# Redesigning a minibinder for a bacterial peptidase M15A domain

The target is a bacterial peptidase M15A C-terminal domain-containing protein.

Target sequence: MKYFKMSEFNCKETGENEMDIHFLRRLDRLRELCKFPFVINSGFRSKKHSVEKVKSMPGTHTMGIAADVKVLNASQRYKLLKHAYAMGFKGIGIAKGFVHVDDRVTESKSWIY

Starting binder: SVAEFESTKQAVIEAARELLGGPDGPFPAEPKLNYQSPEFDEAILPLYDIADAALADAEDEDDPDAAERRRARVRRLYSLQRQLIFLHKELQ

Modelled complex:
């Protein structure tokens, strides 16, 4: 990885990290295209994570194929959305302060929080 | 299933060749894209390089319709790669 250390993706509740190396390869390229520093608000989530333990099926963060990337302004949000769609990230969630991207194998979706 | 894996693998190869400008035989990763290969994770990496280069070409393309067609081919290759990885994991 050119722009990240593996520890940036550790589960914030358990410290575990089972990130998919292919997703990380794609995220590294996404960061290069976006040309602003990525702060990873959330990467891997353990099945024991408070958000994940109530789910009947593992979420994309638990599968290690998702990241929530902090965005500080409209310019960063636009760049991240533009390049994430261009690279075919199939899950894109938009929040006030971050964008969720994931490599789900199912139907492409975008949503607001 | 093995059948879904082999069909997806063939689609990956065809999509990669299309981005490289045509069918000049197997690309270097094909032998190691076998679902039984211990080198599968490393074998798929050159396909990301192909997709990345094609995406960069789309950014330099002056015709917006041609650029979007290339981006669609790139997205298809990335999607097929993820599907192949998923099928590989299911067969392990």

All structures and binding outcomes here are computed, and none has been checked by experiment.

1. What does E30A + K89Q do to the starting binder? The variant is predicted to bind far worse, and the model cannot place it reliably on the target. Binder E30 is a loop residue with no lasting contact, while K89, on helix 3, forms a salt bridge with target D20. Glutamine lacks the charge for that pairing, a plausible cause, though the loop replacement could also matter.

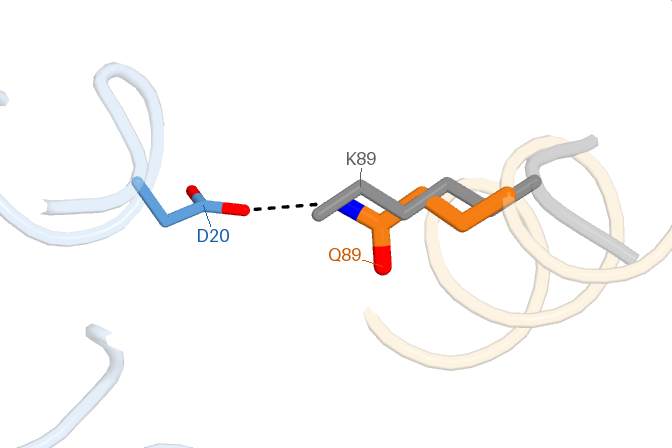
K89Q beside target D20, with the old side chain in gray, the new one in orange and target residues in blue, as in all the close-ups. In every panel, a dashed line is a polar contact in that particular model; only those that persist from model to model count as bonds in the text.

2. How does Y78M + R82K + I85K fare on helix 3? The calculation strongly disfavors it and finds no dependable binding position. In the starting design, Y78 lies against target R26 and M87, I85 rests on target H22, and R82 forms salt bridges with target D20 and D103 while touching V105. Lysine keeps the charge at 82, but lacks the broad guanidinium group that helps arginine span neighboring acids.

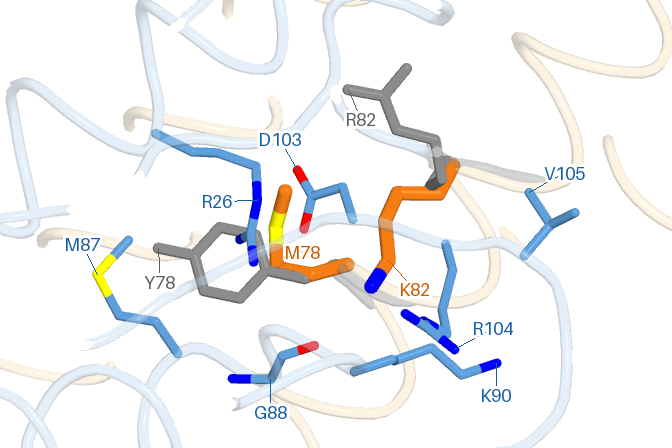
R82K and Y78M laid onto the earlier pose, near target R26, M87, D103 and V105.

3. What about R75H + K89L? Predicted affinity decreases sharply, and the docking becomes uncertain. Binder R75 reaches from helix 3 to target Y85 and G88, a distance the shorter histidine may not cover. Leucine at 89 cannot pair with target D20, so either replacement could be responsible.

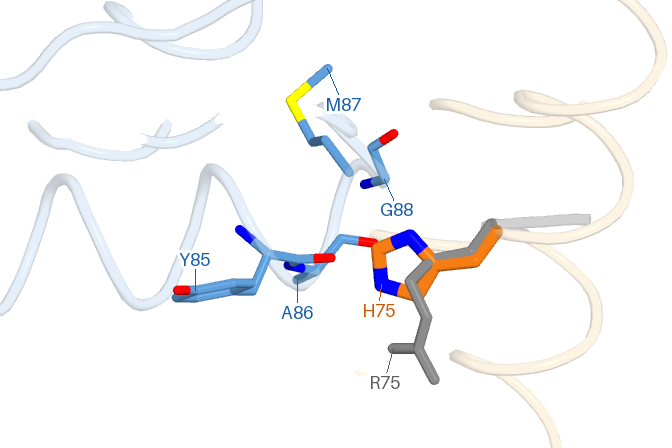
R75H laid onto the earlier pose, beside target Y85, A86, M87 and G88.

4. How does the binder respond to D52L + R82A? It is far inferior by the score, with no trustworthy complex. D52, on helix 2, makes a salt bridge with target R25 and lies against R29, while R82 pairs with target D20 and D103. Nonpolar side chains probably leave both the basic and the acidic patch short of a partner.

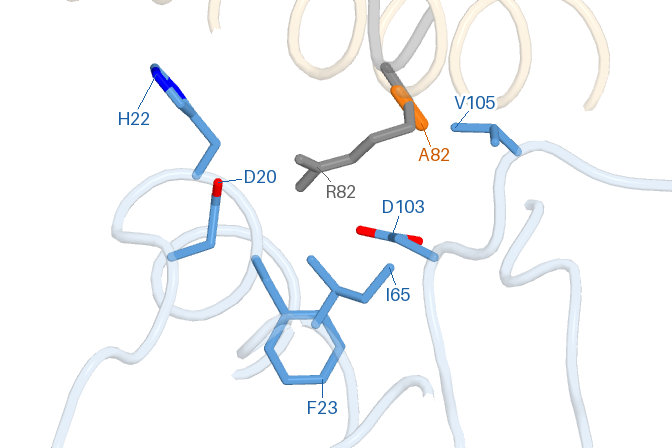
R82A near target D20, D103 and V105.

5. What happens with I44L + D52L on helix 2? This variant is predicted to bind much worse and has no settled position on the target. Binder I44 only grazes target H22, and leucine is a conservative substitute. That makes the loss of the acid at 52, beside target R25 and R29, the likelier explanation, although D52L is not tested alone.

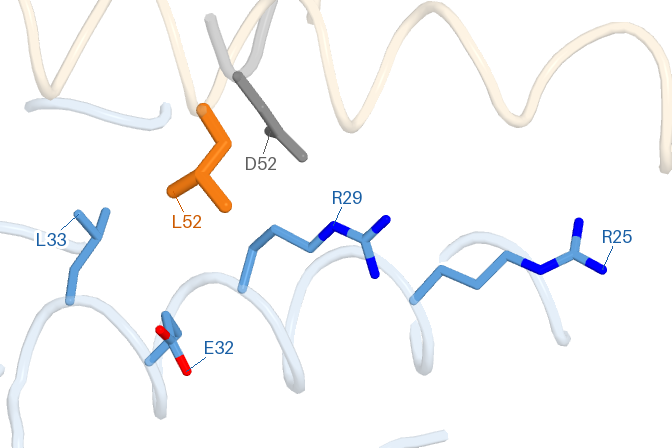
D52L near target R25, R29, E32 and L33.

6. Where does Y48W + L55K + K89V leave the design? It is heavily disfavored by the calculation, and its orientation is unresolved. Binder Y48 sits on helix 2 against target H22, R25 and R26, a site that may not accommodate tryptophan. The variant also puts a charge where L55 meets target A86 and removes the lysine that pairs with target D20.

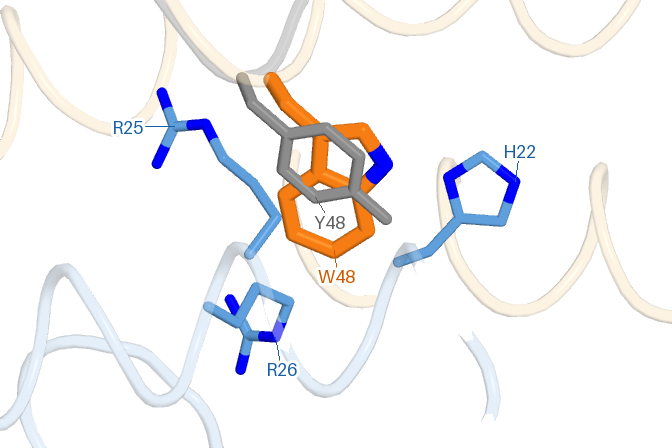
Y48W laid onto the earlier pose, among target H22, R25 and R26.

7. What is the effect of L55Y + Y78L + R82I? Predicted affinity decreases steeply, and no reliable complex emerges. Tyrosine adds bulk where binder L55 meets target A86, and leucine removes the ring that lies against target R26 and M87. Isoleucine at 82 could suit the nearby target V105, but cannot supply the salt bridges to D20 and D103.

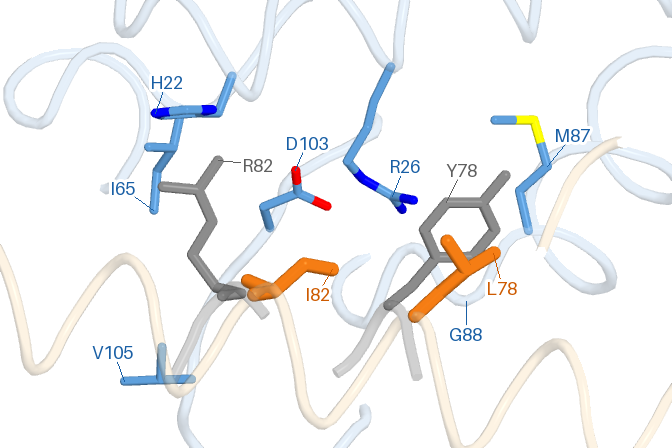
R82I and Y78L near target R26, M87, D103 and V105.

8. How does L45F + Y48D + V74P compare? It is far inferior by the score and cannot be docked with confidence. Neither L45 nor V74 of the binder has a persistent target contact, but proline at 74 could distort helix 3. Aspartate at 48 matches the charge of target R25 and R26, yet gives up the ring surface that meets them and H22.

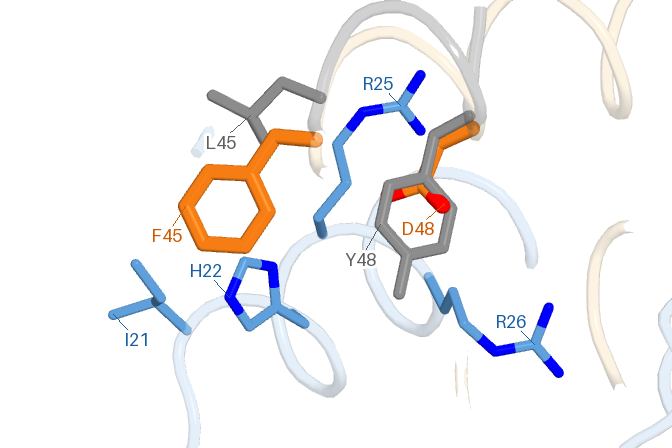
Y48D and L45F laid onto the earlier pose, beside target I21, H22, R25 and R26.

9. What follows from D49T + D52L + F86V? The binder is predicted to bind far worse, with its placement in doubt. D49 and D52 both form salt bridges from helix 2 to target R25, and neither new residue is charged. On helix 3, valine offers target V105 less surface than F86 does. The starting design remains the current lead.

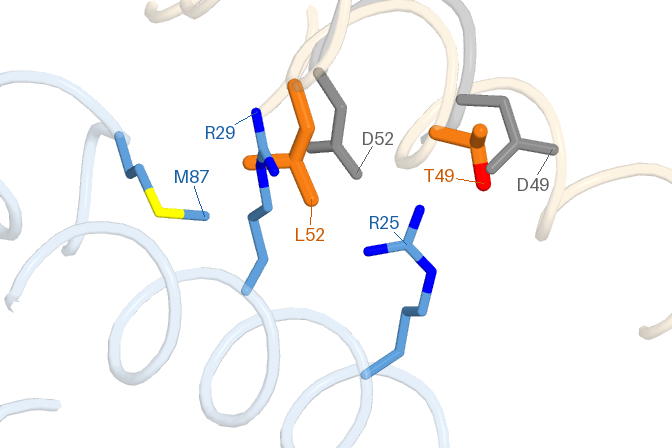
D49T and D52L laid onto the earlier pose, near target R25, R29 and M87.

10. What does L45D + P46A do on helix 2? Predicted affinity increases, and this variant becomes the current lead. Where L45 had no lasting contact, D45 brushes target H22 and R25, and binder I44 now rests more fully on H22. Another acid plausibly suits this basic patch. A46 stays clear of the target, but removing proline may steady the helix, so the credit cannot be divided.

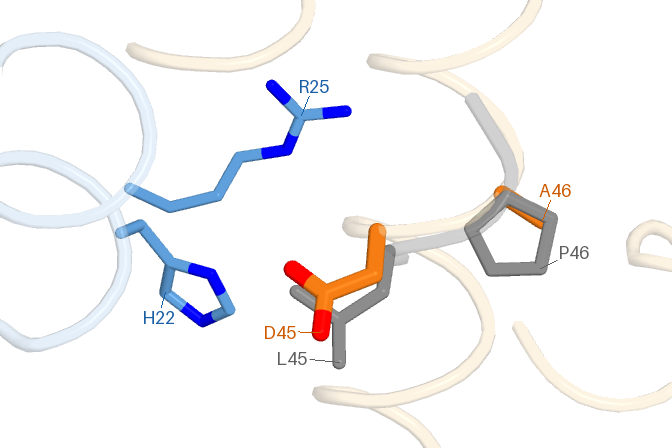
L45D and P46A, with target H22 and R25.

11. Applied to this lead, how does Y48L + F86L perform? The calculation disfavors it by a wide margin and cannot settle on a binding position. Binder Y48 covers target H22, R25 and R26, and F86 covers target V105. Leucine preserves hydrophobic character, but its smaller, branched shape may be a poor stand-in for a flat ring at either site.

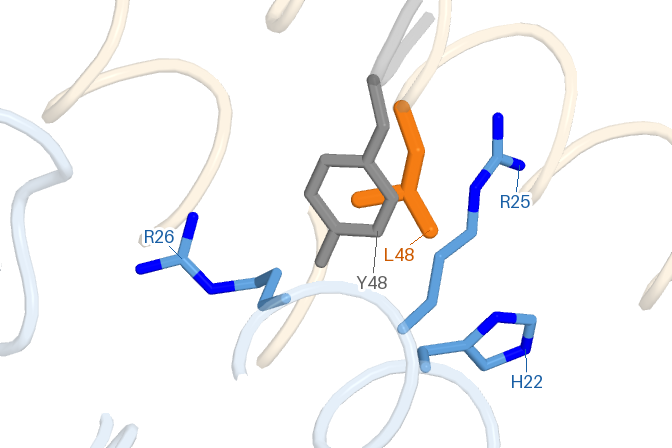
Y48L among target H22, R25 and R26.

12. What comes of S79E + R82E on helix 3? The variant is predicted to bind much worse, and the modelled complex is unreliable. Binder S79 lightly touches target K90, so glutamate could in principle find a partner there. At 82, however, it replaces the arginine paired with target D20 and D103, probably turning attraction into repulsion.

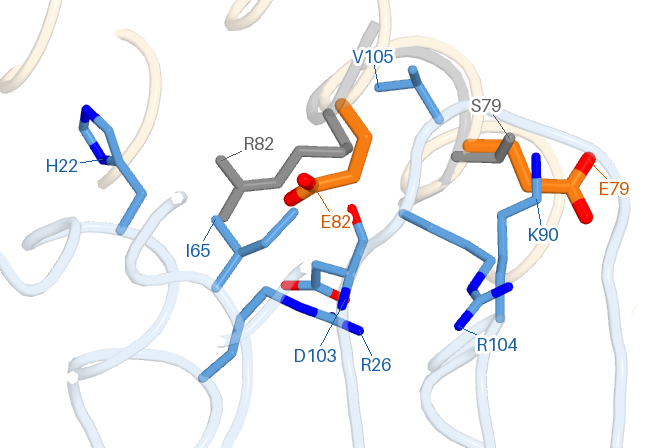
R82E and S79E laid onto the earlier pose, near target K90, D103 and V105.

13. How does L55M + Q83E turn out? It is far inferior by the score, although it still docks. M55 only skims target A86, where leucine made firmer contact. Binder E83 keeps glutamine's faint contact with target V105 and adds one with K90. These small shifts do not readily explain so large a drop.

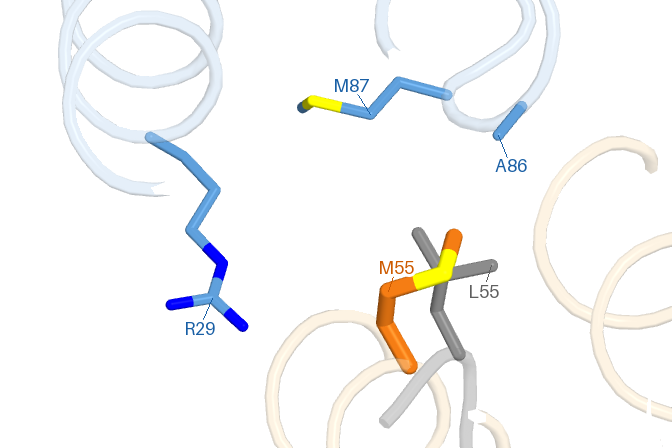
L55M near target R29, A86 and M87.

14. What does D45N + K89E change? Predicted affinity decreases greatly, and the binder loses its defined position. Asparagine keeps the size of D45 but removes its charge near target H22 and R25. Glutamate at 89 puts an acid where lysine paired with target D20. Both changes plausibly spoil the charge match.

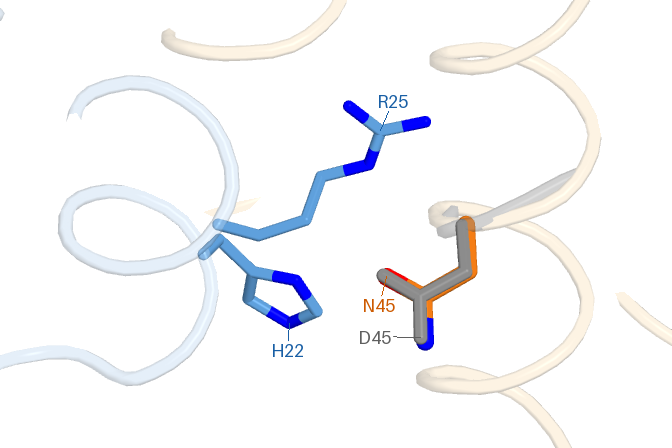
D45N laid onto the earlier pose, beside target H22 and R25.

15. And R82Y + K89R? This pair is strongly disfavored by the calculation, with no convincing docked arrangement. Arginine at 89 retains a positive charge for target D20, whereas tyrosine at 82 cannot form salt bridges with D20 or D103. Suspicion falls on position 82, since every variant that alters it fares badly.

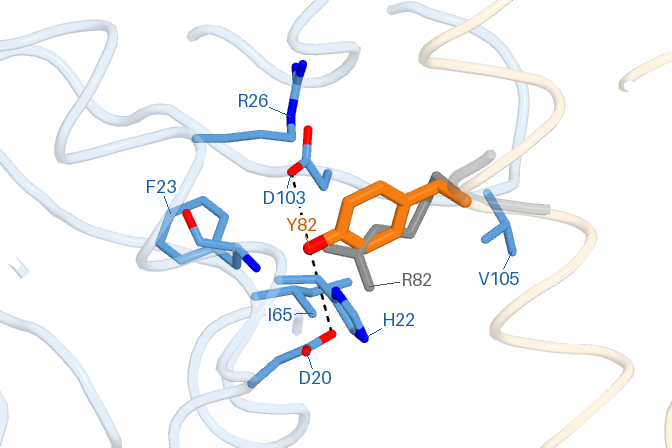
R82Y near target D20, H22, D103 and V105.

16. What is the result of E59M + A66E? The variant is predicted to bind better and takes over as the current lead, retaining L45D + P46A. Binder E59, on helix 2, had no regular contact, but methionine reaches target L33, a natural hydrophobic partner. E66, on helix 3, stays off the target, as alanine did. The new contact is a reasonable explanation, though M59 is not tested separately.

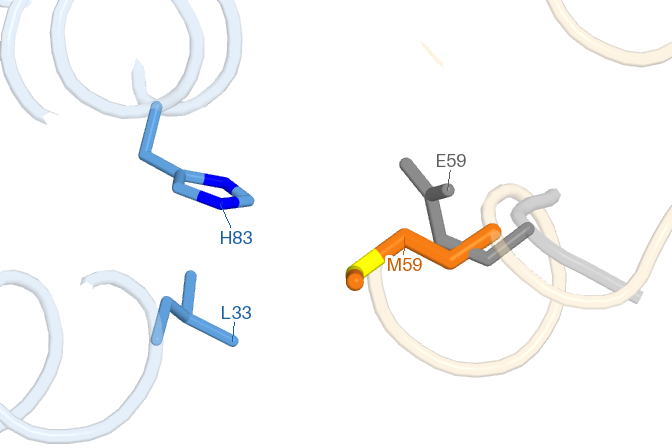
E59M near target L33 and H83.

17. How does S7R + G25P + Q81I affect that design? It is superior by the score, and these replacements join the current lead. Binder positions 7 (helix 1), 25 (a loop) and 81 (helix 3) have no sustained target contact before or after. Elsewhere, D45 gains a hydrogen bond involving the backbone with target R25, while binder R75 loses contact with target G88. Any benefit is presumably indirect, perhaps from a stiffer loop or better internal packing.

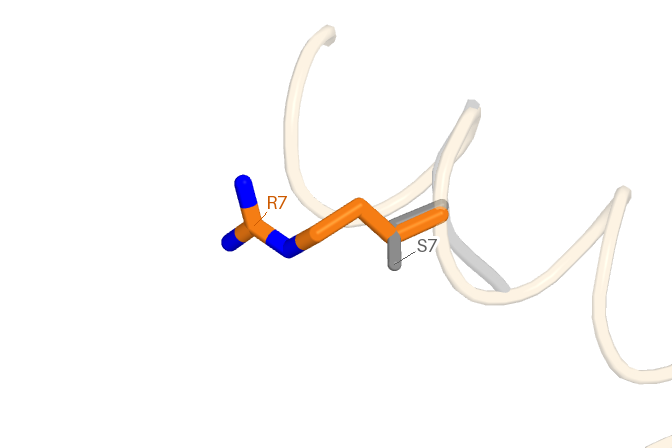
S7R, with no target residue close enough to be drawn.

18. What happens with D45S + Y48R + Y78F? Predicted affinity decreases drastically, and the docking is ambiguous. In the current lead, D45 has both a salt bridge and the backbone hydrogen bond with target R25, and serine cannot keep the former. Arginine at 48 brings positive charge toward target R25 and R26, probably a poor match. Y78F only removes a hydroxyl from the ring against target M87, but its own effect is unknown.

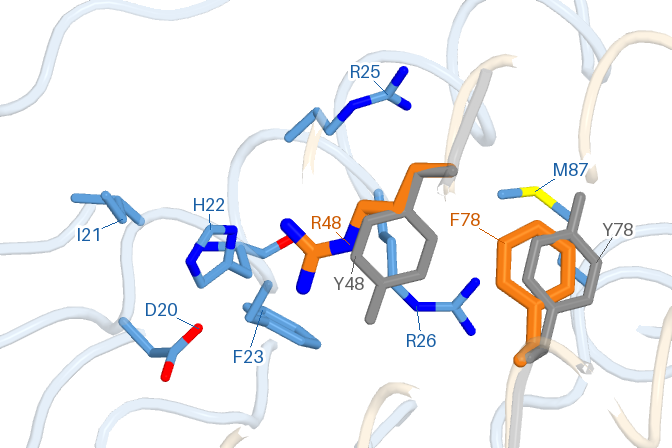
Y48R and Y78F laid onto the earlier pose, near target H22, R25, R26 and M87.

19. What does Y48F + Y78L give? The variant is predicted to bind far worse, without a credible position on the target. Phenylalanine keeps a ring for target H22, R25 and R26 but lacks the hydroxyl, while leucine removes the ring against target M87. Either the exact chemistry of Y48 or the aromatic surface of Y78 may be needed, or both.

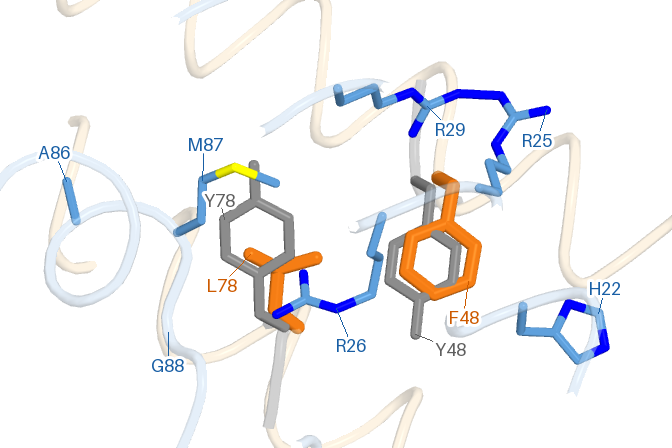
Y48F and Y78L near target H22, R25, R26 and M87.

The best design overall is variant 17, which carries S7R + G25P + L45D + P46A + E59M + A66E + Q81I. It is predicted to bind far better than the starting design, with a confidently modelled interface.

Final binder: SVAEFERTKQAVIEAARELLGGPDPPFPAEPKLNYQSPEFDEAIDALYDIADAALADAMDEDDPDEAERRRARVRRLYSLIRQLIFLHKELQ

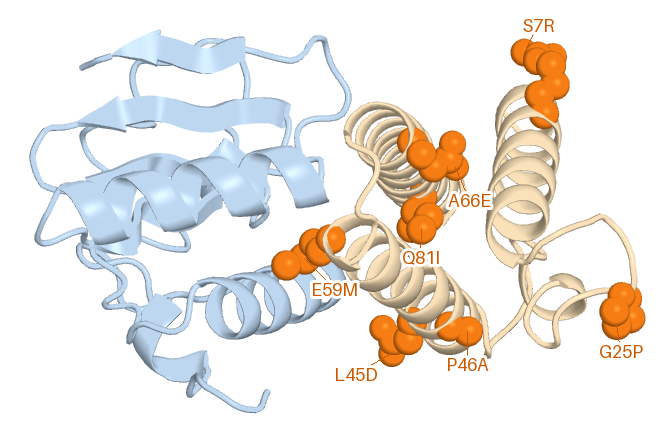
The final complex, with the target in pale blue, the binder in pale orange and side chains that differ from the start as orange spheres.

So what does this target want from a binder? The predictions favor an acidic face on helix 2, with D45, D49 and D52 pairing with target R25, and D52 also lying against R29. Beside them, binder Y48 covers target H22, R25 and R26. Target H22 also takes a hydrogen bond from binder D41 and nonpolar contacts from I44 and I85.

On helix 3, the predictions favor arginine at 82 to bridge target D20 and D103. Around it, binder Y78 and F86 present rings to target M87 and V105, and the long side chain of R75 reaches target Y85 and A86. Binder L55, M59 and K89 look worth keeping, although their earlier contacts are not among the main ones in the final model.

The calculations argue against neutralizing or reversing the interface charges, and against replacing Y48, Y78 or R82, even with similar residues. Every variant combines replacements, so these preferences are inferred from patterns. The predicted gains all come from positions that had no lasting target contact, with the established contact residues left in place.